# Substitutions in a minibinder against a Sordariomycetes histone acetyltransferase

The target is a histone acetyltransferase from Sordariomycetes, or possibly one domain of it.

Target sequence: MGLIKEENGKRKASDEPSSPTASKRVKHSEENEPADPKAAMKPIPFPEKPAVIEERTGEIEFRVVNNDNDRESLIILTGLKCIFQKQLPKMPKDYIARLVYDRTHLSIAIVKKPLEVVGGITYRPFKGRQFAEIVFCAISSDQQVKGYGAHLMSHLKDYVKATSDVMHFLTYADNYAIGYFKKQGFTKEITLPKSIWMGYIKDYEGGTIMQCSMLPRVRYLEMGLARSASTAQAVEERRHSNRPFDH

Starting binder sequence: MKMKYSKEEYLEYIRAMAEKQGIDVDEVFQFLKEEAIQYGDEDKVIVKFYQMSQSGQLKRVFQ

The two are predicted to dock like this:
Amino acid sequence: MGLIKEENGKRKASDEPSSPTASKRVKHSEENEPADPKAAMKPIPFPEKPAVIEERTGEIEFRVVNNDNDRESLIILTGLKCIFQKQLPKMPKDYIARLVYDRTHLSIAIVKKPLEVVGGITYRPFKGRQFAEIVFCAISSDQQVKGYGAHLMSHLKDYVKATSDVMHFLTYADNYAIGYFKKQGFTKEITLPKSIWMGYIKDYEGGTIMQCSMLPRVRYLEMGLARSASTAQAVEERRHSNRPFDH
Amino acid sequence: MKMKYSKEEYLEYIRAMAEKQGIDVDEVFQFLKEEAIQYGDEDKVIVKFYQMSQSGQLKRVFQ
Repeated sequence: MGLIKEENGKRKASDEPSSPTASKRVKHSEENEPADPKAAMKPIPFPEKPAVIEERTGEIEFRVVNNDNDRESLIILTGLKCIFQKQLPKMPKDYIARLVYDRTHLSIAIVKKPLEVVGGITYRPFKGRQFAEIVFCAISSDQQVKGYGAHLMSHLKDYVKATSDVMHFLTYADNYAIGYFKKQGFTKEITLPKSIWMGYIKDYEGGTIMQCSMLPRVRYLEMGLARSASTAQAVEERRHSNRPFDH
Repeated sequence: MKMKYSKEEYLEYIRAMAEKQGIDVDEVFQFLKEEAIQYGDEDKVIVKFYQMSQSGQLKRVFQ
């Protein structure tokens, strides 16, 4: 049910560039030639991932939508549905569509102007149970190297913590998705009591159930953007534009 | 990346700064562990948290 979709077909591990590829070091650490040792001793900030830069410049934005009869919401949901259907060719297309358009589900999408969807997560919150089920997660294959997957998850974490009582995610991950979810703070140890989630999420054979329990005081987006004062200011402006959830 | 200090020395500094700033030390180290898994480079993440504790960025992350 919570299958991650990285549709390039032959990757053994997640292609989400949230891991070591985001760790392109500042220049002095990549230089092979002898650098001035005294000059190289000062700490250098981690380089920002393309996803963070593109959000700051307005090239992409993160939109939370549901099937609320709004035209833009439906365009975004349709774009997500198409990405999930393309990346999950063995899953029935009608099944994917039903979940994406179901009114109990929400989606967070990565949107390029004017309304081009390049990835997203469809999830189902369970009010009063403090958890949400991640149902689908995918990034368009031509965007996978930009750090969108990790940044998308940080946005989702901060959003649900700010707008709901959700503190936990549950998902069934296929073999390709386990690596991605581990890097996002998910583990195979399920600490939520079964009475909270059993019967509410699918118990699908072949998948591995995984849980993420978010840290109460962490602002996940601040970690990726804590580079400079100007970067920190842009992140704060972006966070204020992520409106509180109305429903 | 080469660490200037021992891993323990970095972690002790991070702990001391978190305590001084009123930040939950257990959350800091749990998040450090999660970030180390995400980046696949524990030493780099430890240095990043050390730099954040020096600059005041640690307090922004742990609001």

All structures and binding changes described here are computational predictions, not experimental observations.

## Binder helices 2 and 3

Trial 1 changes K to V at position 48, in binder helix 3. The lysine lies against target F46 and M223, with its positive charge near that of target R227. Computed binding goes down sharply, and the starting design remains the running best. The variant cannot be placed reliably on the target. Valine is probably too short to replace the lysine's long hydrocarbon stem, and its branched shape suits a helix poorly, costs that would outweigh any relief of charge repulsion.

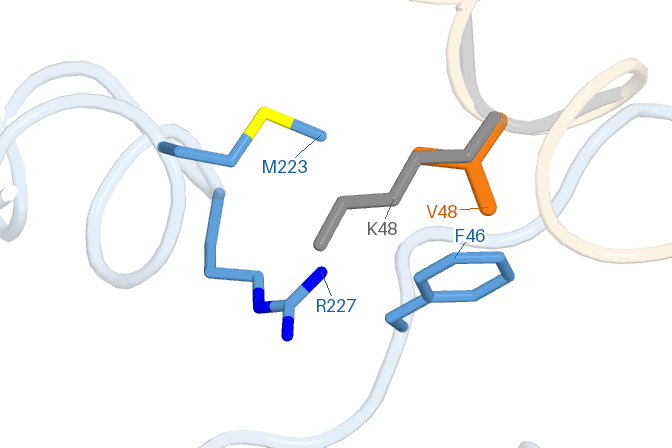
K to V at position 48 is overlaid on the earlier pose, with the old side chain in gray, the new one in orange, and target F46, M223 and R227 in blue. The close-ups each come from a single predicted structure, whose polar contacts are dashed; the discussion ignores those that don't recur across predictions.

Trial 2 changes the next residue, F to R at position 49, where the ring rests on target M223. The variant is expected to be a much weaker binder and is discarded. No dependable binding geometry emerges. A likely reason is that arginine brings a charge to a nonpolar contact, where it is costly to strip away its surrounding water.

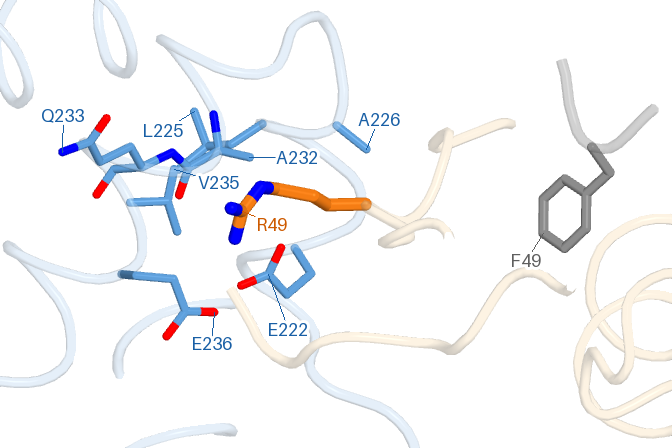
F to R at position 49 is overlaid on the earlier pose, near target residues including E222, L225 and A226.

In trial 3, the substitution is E to D at position 34, a helix 2 residue that only grazes target L215. Predicted binding is reduced, so the glutamate stays. The variant's placement is uncertain, and so faint an original contact does little to explain the loss. Aspartate keeps the charge but is less favorable in helices, so helix 2 itself may suffer.

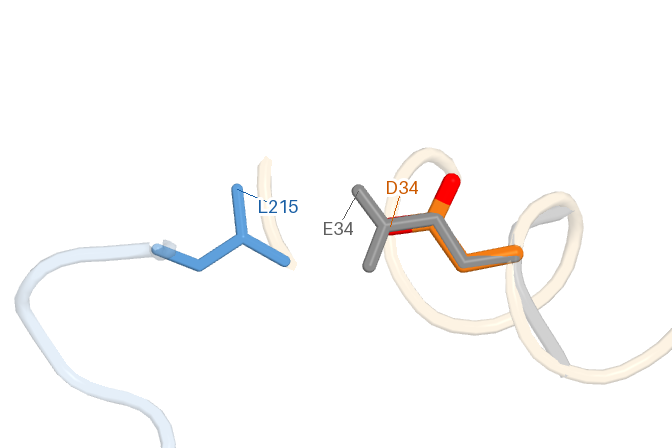
E to D at position 34 is shown on the earlier pose beside target L215.

Trial 4 makes the substitution K to Y at position 44, where the helix 3 lysine leans on target F46. Computed binding goes up, and this variant becomes the running best. Y44 still meets F46, while the binder settles into a shifted pose. Binder Q38 now hydrogen bonds to target Q184, binder Q51 reaches target F46, and binder R60 forms a salt bridge with target E222. An aromatic ring is a plausible match for phenylalanine, although the benefit may also come from these other contacts.

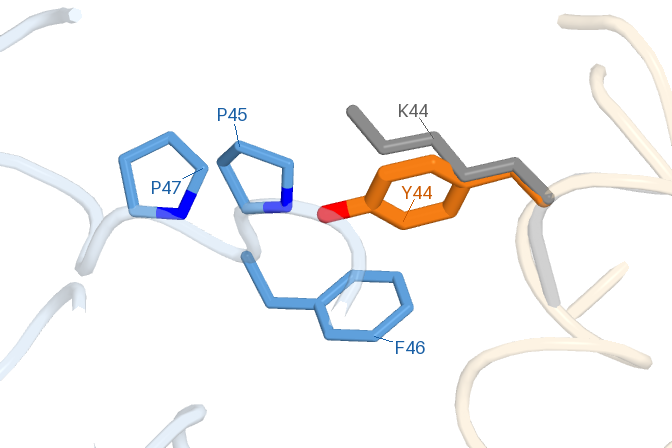
K to Y at position 44 is shown in the new pose with target P45, F46 and P47.

## Contacts around target R217

Trial 5 combines E to D at position 27, Q to A at position 57 and F to L at position 62. Binder E27, in helix 2, lies along target L215 and R217, hydrogen bonding to the arginine's backbone and pairing with its charge. Binder Q57, in helix 4, touches target A226, and F62, in the binder's tail, covers target V218. The combination is predicted to impair binding severely and is dropped. It yields no trustworthy pose. Each substitution shrinks a contacting side chain, which could loosen the interface, but their separate effects are unknown.

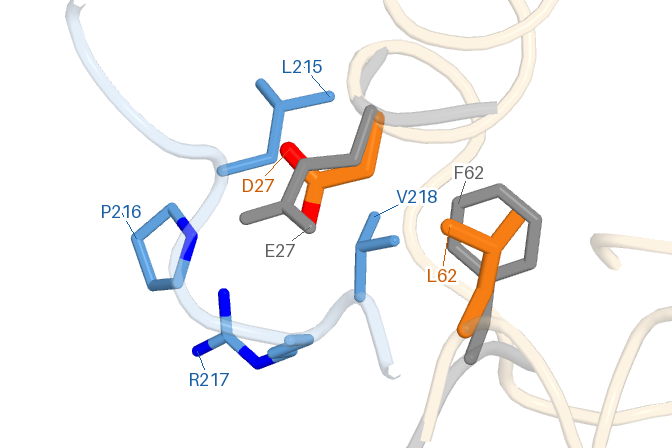
E to D at position 27 and F to L at position 62 are overlaid on the earlier pose with target L215, P216, R217 and V218.

Trial 6 changes only E to P at position 27, replacing the same partner of target L215 and R217. This variant is far inferior by the score, and E27 is retained. Its contacts cannot be assigned with confidence. Proline lacks both the glutamate's polar group and a backbone amide hydrogen, so it probably gives up the bonds to target R217 and may also distort helix 2.

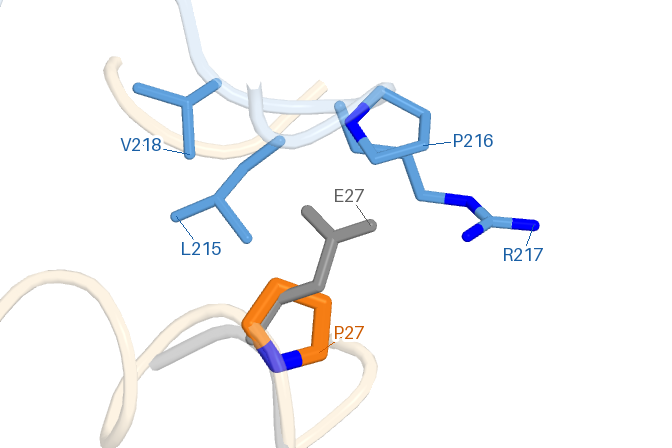
E to P at position 27 is shown on the earlier pose against target L215 through V218.

## Binder helix 1 and the edges of the interface

Trial 7 changes E to S at position 42, a helix 3 site with no persistent target contact. Predicted binding is essentially unchanged, and the substitution is not carried forward. The pose moves, but serine likewise finds no lasting partner, suggesting that the charge here contributes little.

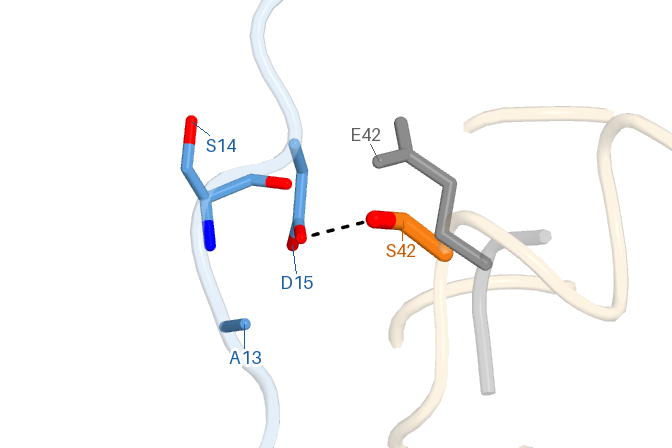
E to S at position 42 is shown with target A13, S14 and D15.

Trial 8 brings together K to L at position 4, L to D at position 11 and E to D at position 34. Binder K4, in the N-terminal loop, brushes target E33, and binder E34 brushes target L215. L11, in binder helix 1, has no regular partner on the target. Computed binding falls steeply, leaving the running best as it is. No reliable complex is predicted. Aspartate at position 34 is already unfavorable in trial 3, and a charge in place of L11 could disturb the binder's own packing, but this trial cannot apportion the loss.

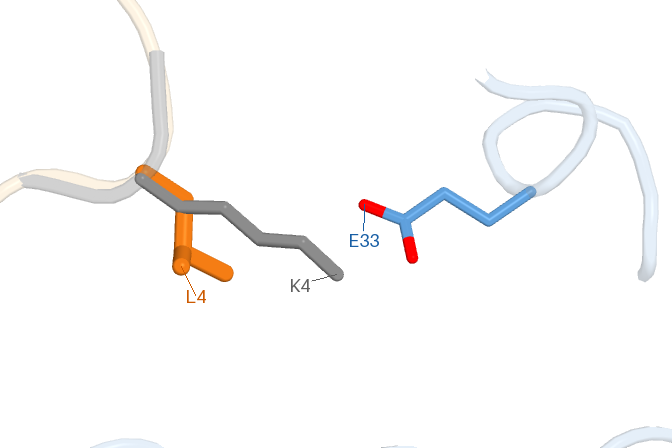
K to L at position 4 is overlaid on the earlier pose near target E33.

Trial 9 changes E to M at position 12, another helix 1 residue without a stable target contact. The variant is expected to be a weaker binder and is set aside. Methionine does not engage the target either, but the pose shifts, separating binder E27 from target L215 and breaking the hydrogen bond between binder Q38 and target Q184. The effect appears indirect, and the contacts do not reveal why the binder moves.

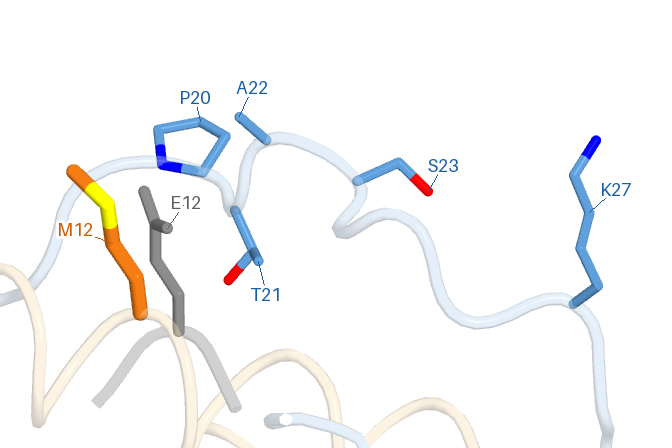
E to M at position 12 is shown with target P20, T21, A22, S23 and K27.

## The target surface formed by L215 to A226 and F46

Trial 10 changes V to Y at position 61, in helix 4. The valine sits against target E222 and M223, and its backbone hydrogen bonds to that of target R219. Predicted binding is greatly reduced, so valine is kept. The variant has no well-defined position on the target. Tyrosine may be too large for this site, pushing apart the paired backbones.

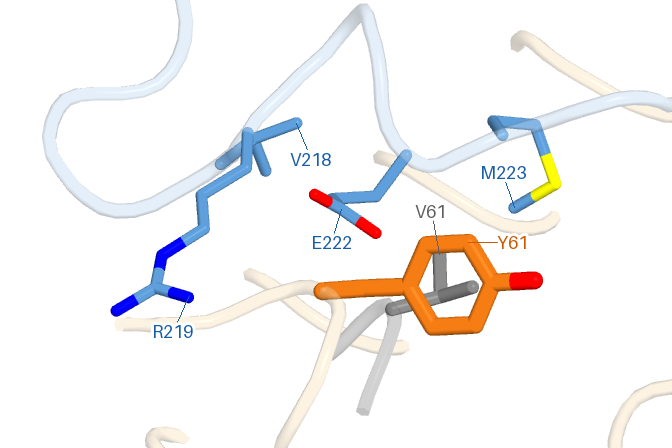
V to Y at position 61 is shown among target V218, R219, E222 and M223.

Trial 11 makes the substitution E to Q at position 27, neutralizing the residue that touches target L215 and forms a salt bridge with target R217. Computed binding goes down, and the running best keeps its glutamate. In a shifted pose, glutamine preserves the packing and the hydrogen bond to the R217 backbone. The salt bridge disappears, however, as does one from binder D24 to the same arginine. A new hydrogen bond from binder Q38 to the backbone of target K183 apparently fails to make up for the lost charge pairing.

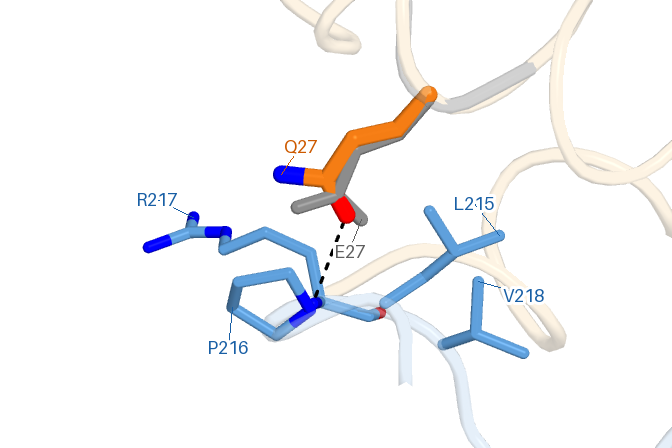
E to Q at position 27 is shown in the new pose with target L215, P216, R217 and V218.

Trial 12 combines E to K at position 35, Y to K at position 44 and Q to E at position 57. The outgoing residues contact target M223, F46 and A226, respectively. Predicted binding stays about level, and none of the substitutions is adopted. Both lysines keep their predecessors' partners, whereas E57 merely skims target L225. As the pose shifts, binder Y39 meets target F46 and binder R60 lies against target E222. Meanwhile binder Q38 loses its bond to target Q184, and binder K48 and Q51 leave target M223 and F46, respectively. Since undoing the substitution from trial 4 has no clear net cost here, the accompanying changes may compensate for it.

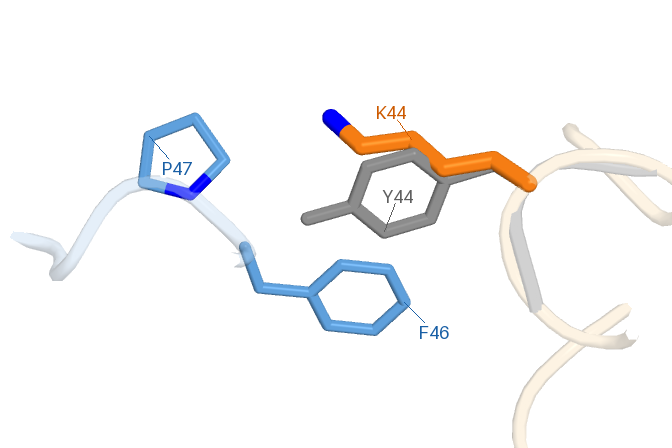
Y to K at position 44 is shown in the new pose beside target F46 and P47.

## The binder's terminal loops and helix 2

Trial 13 tests K to L at position 4 alone, replacing the lysine that lightly touches target E33. Computed binding hardly changes, and the running best stands. The pose shifts so that leucine meets target M41 and binder Y5 meets target P37, while binder Q38 loses its hydrogen bond to target Q184. The added nonpolar contact may roughly balance that loss.

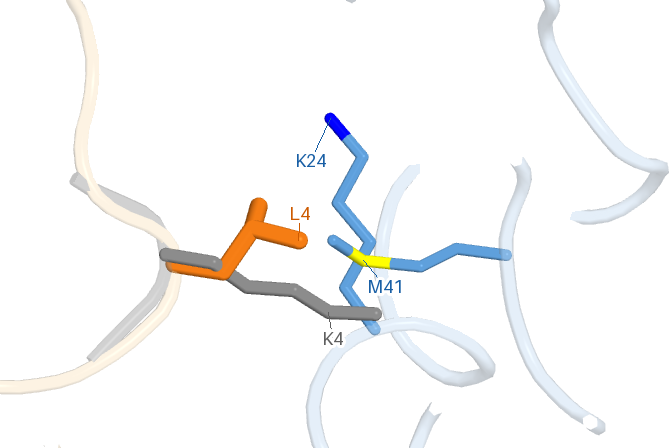
K to L at position 4 is shown in the new pose with target K24 and M41.

Trial 14 changes Q to F at position 63, the binder's C-terminal residue. The glutamine rests on target R219 and shares a backbone hydrogen bond with target R217. The substitution is predicted to improve binding and joins Y44 in the running best. Phenylalanine preserves the backbone bond and extends the packing across target R217, V218 and R219. In the adjusted pose, binder K59 also gains a backbone hydrogen bond to R219. The broad ring probably suits this loop because arginines offer long hydrocarbon stems and flat charged ends, both of which can associate with aromatic groups.

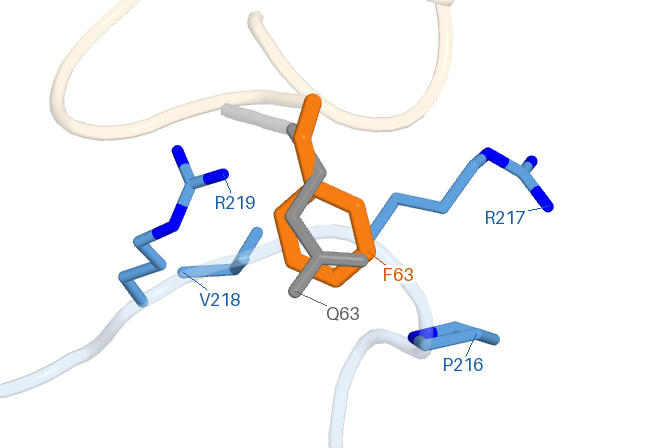
Q to F at position 63 is shown in the new pose along target P216, R217, V218 and R219.

Trial 15 changes F to M at position 31, where the helix 2 ring nestles among target L215, V218, Y220 and M223. The variant is inferior by the score, so F31 remains. Methionine keeps the other partners but misses V218. The pose also shifts, drawing binder K48 off target M223 and binder Q51 off target I44 and F46, although binder E35 gains a salt bridge with target R227. A slender, flexible side chain seems to fill this hydrophobic patch less well than a rigid ring.

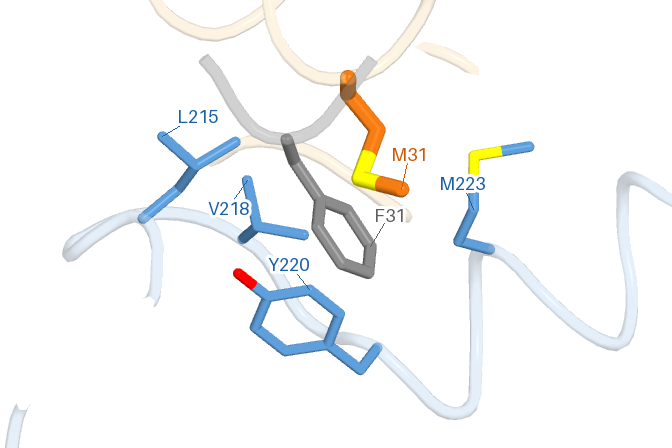
F to M at position 31 is shown among target L215, V218, Y220 and M223.

Trial 16 combines K to L at position 4, Y to L at position 13 in helix 1, and Y to H at position 39 in helix 2. None of these residues consistently touches the target in the running best. Predicted binding is improved, and all three substitutions are carried forward. With the pose shifted, binder L4 lies against target A40, binder H39 just reaches target R11, and binder L13 has no settled contact. Binder K59 loses its hydrogen bond to target R219. The new nonpolar contact may help, but L4 alone is neutral in the earlier background of trial 13, so no single substitution can take the credit.

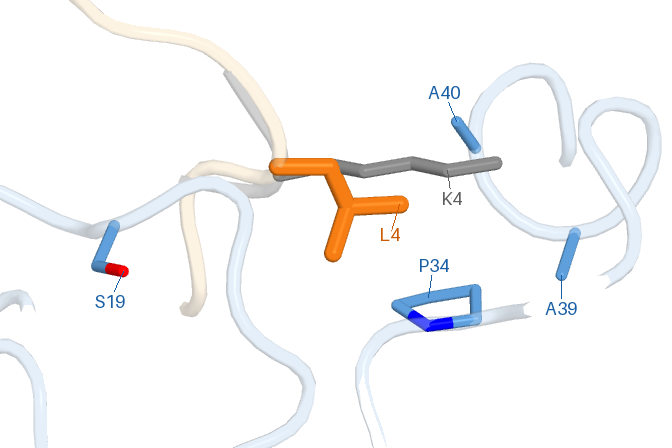
K to L at position 4 is shown in the new pose with target S19, P34, A39 and A40.

Trial 17 repeats E to Q at position 27 in this new background. Here the glutamate touches target L215 and R217 and hydrogen bonds to the R217 backbone, but forms no salt bridge. Computed binding is about the same, and the running best retains E27. The pose shifts, with glutamine keeping those contacts and adding target P216. The contrast with trial 11 suggests that the charge matters mainly when the pose lets it pair with the arginine.

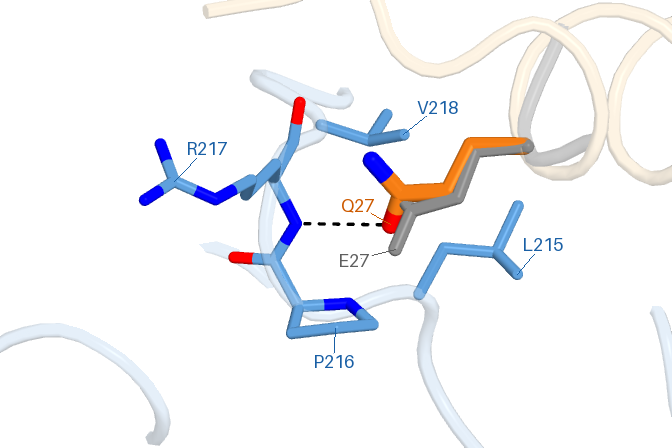
E to Q at position 27 is shown in the resulting pose against target L215 through V218.

## The whole interface

The overall best design comes from trial 16 and is expected to be a much stronger binder than the starting design, with a confidently predicted interface. It carries K to L at position 4, Y to L at position 13, Y to H at position 39, K to Y at position 44 and Q to F at position 63.

Final binder sequence: MKMLYSKEEYLELIRAMAEKQGIDVDEVFQFLKEEAIQHGDEDYVIVKFYQMSQSGQLKRVFF

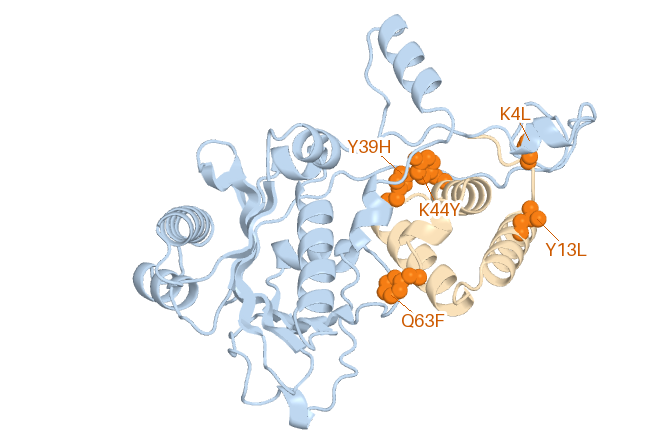
The final complex is shown with the target in pale blue, the binder in pale orange, and the side chains that differ from the start as orange spheres.

The predictions favor a binder that covers the hydrophobic surface of target L215, V218, Y220 and M223. This is best served by phenylalanine at binder positions 31 and 49, with the long side chain of K48 spanning target M223 and F46. Beside this patch, binder positions 61 and 63 pair their backbones with target R219 and R217. A compact valine is favored at 61 and an aromatic ring at 63, with binder F62 covering target V218 between them. Position 27 suits a polar side chain long enough to reach the backbone of target R217, preferably glutamate where a salt bridge can form. At target F46, the predictions lean toward tyrosine at binder position 44, with Q51 alongside, though lysine serves comparably when accompanied by other changes.

The predictions disfavor a charge at binder position 49, a short branched residue at 48, a bulky ring at 61, proline at 27 and loss of the ring at 31. They also argue against aspartate at 34 and methionine at 12, so even positions with little or no target contact cannot be assumed free to vary.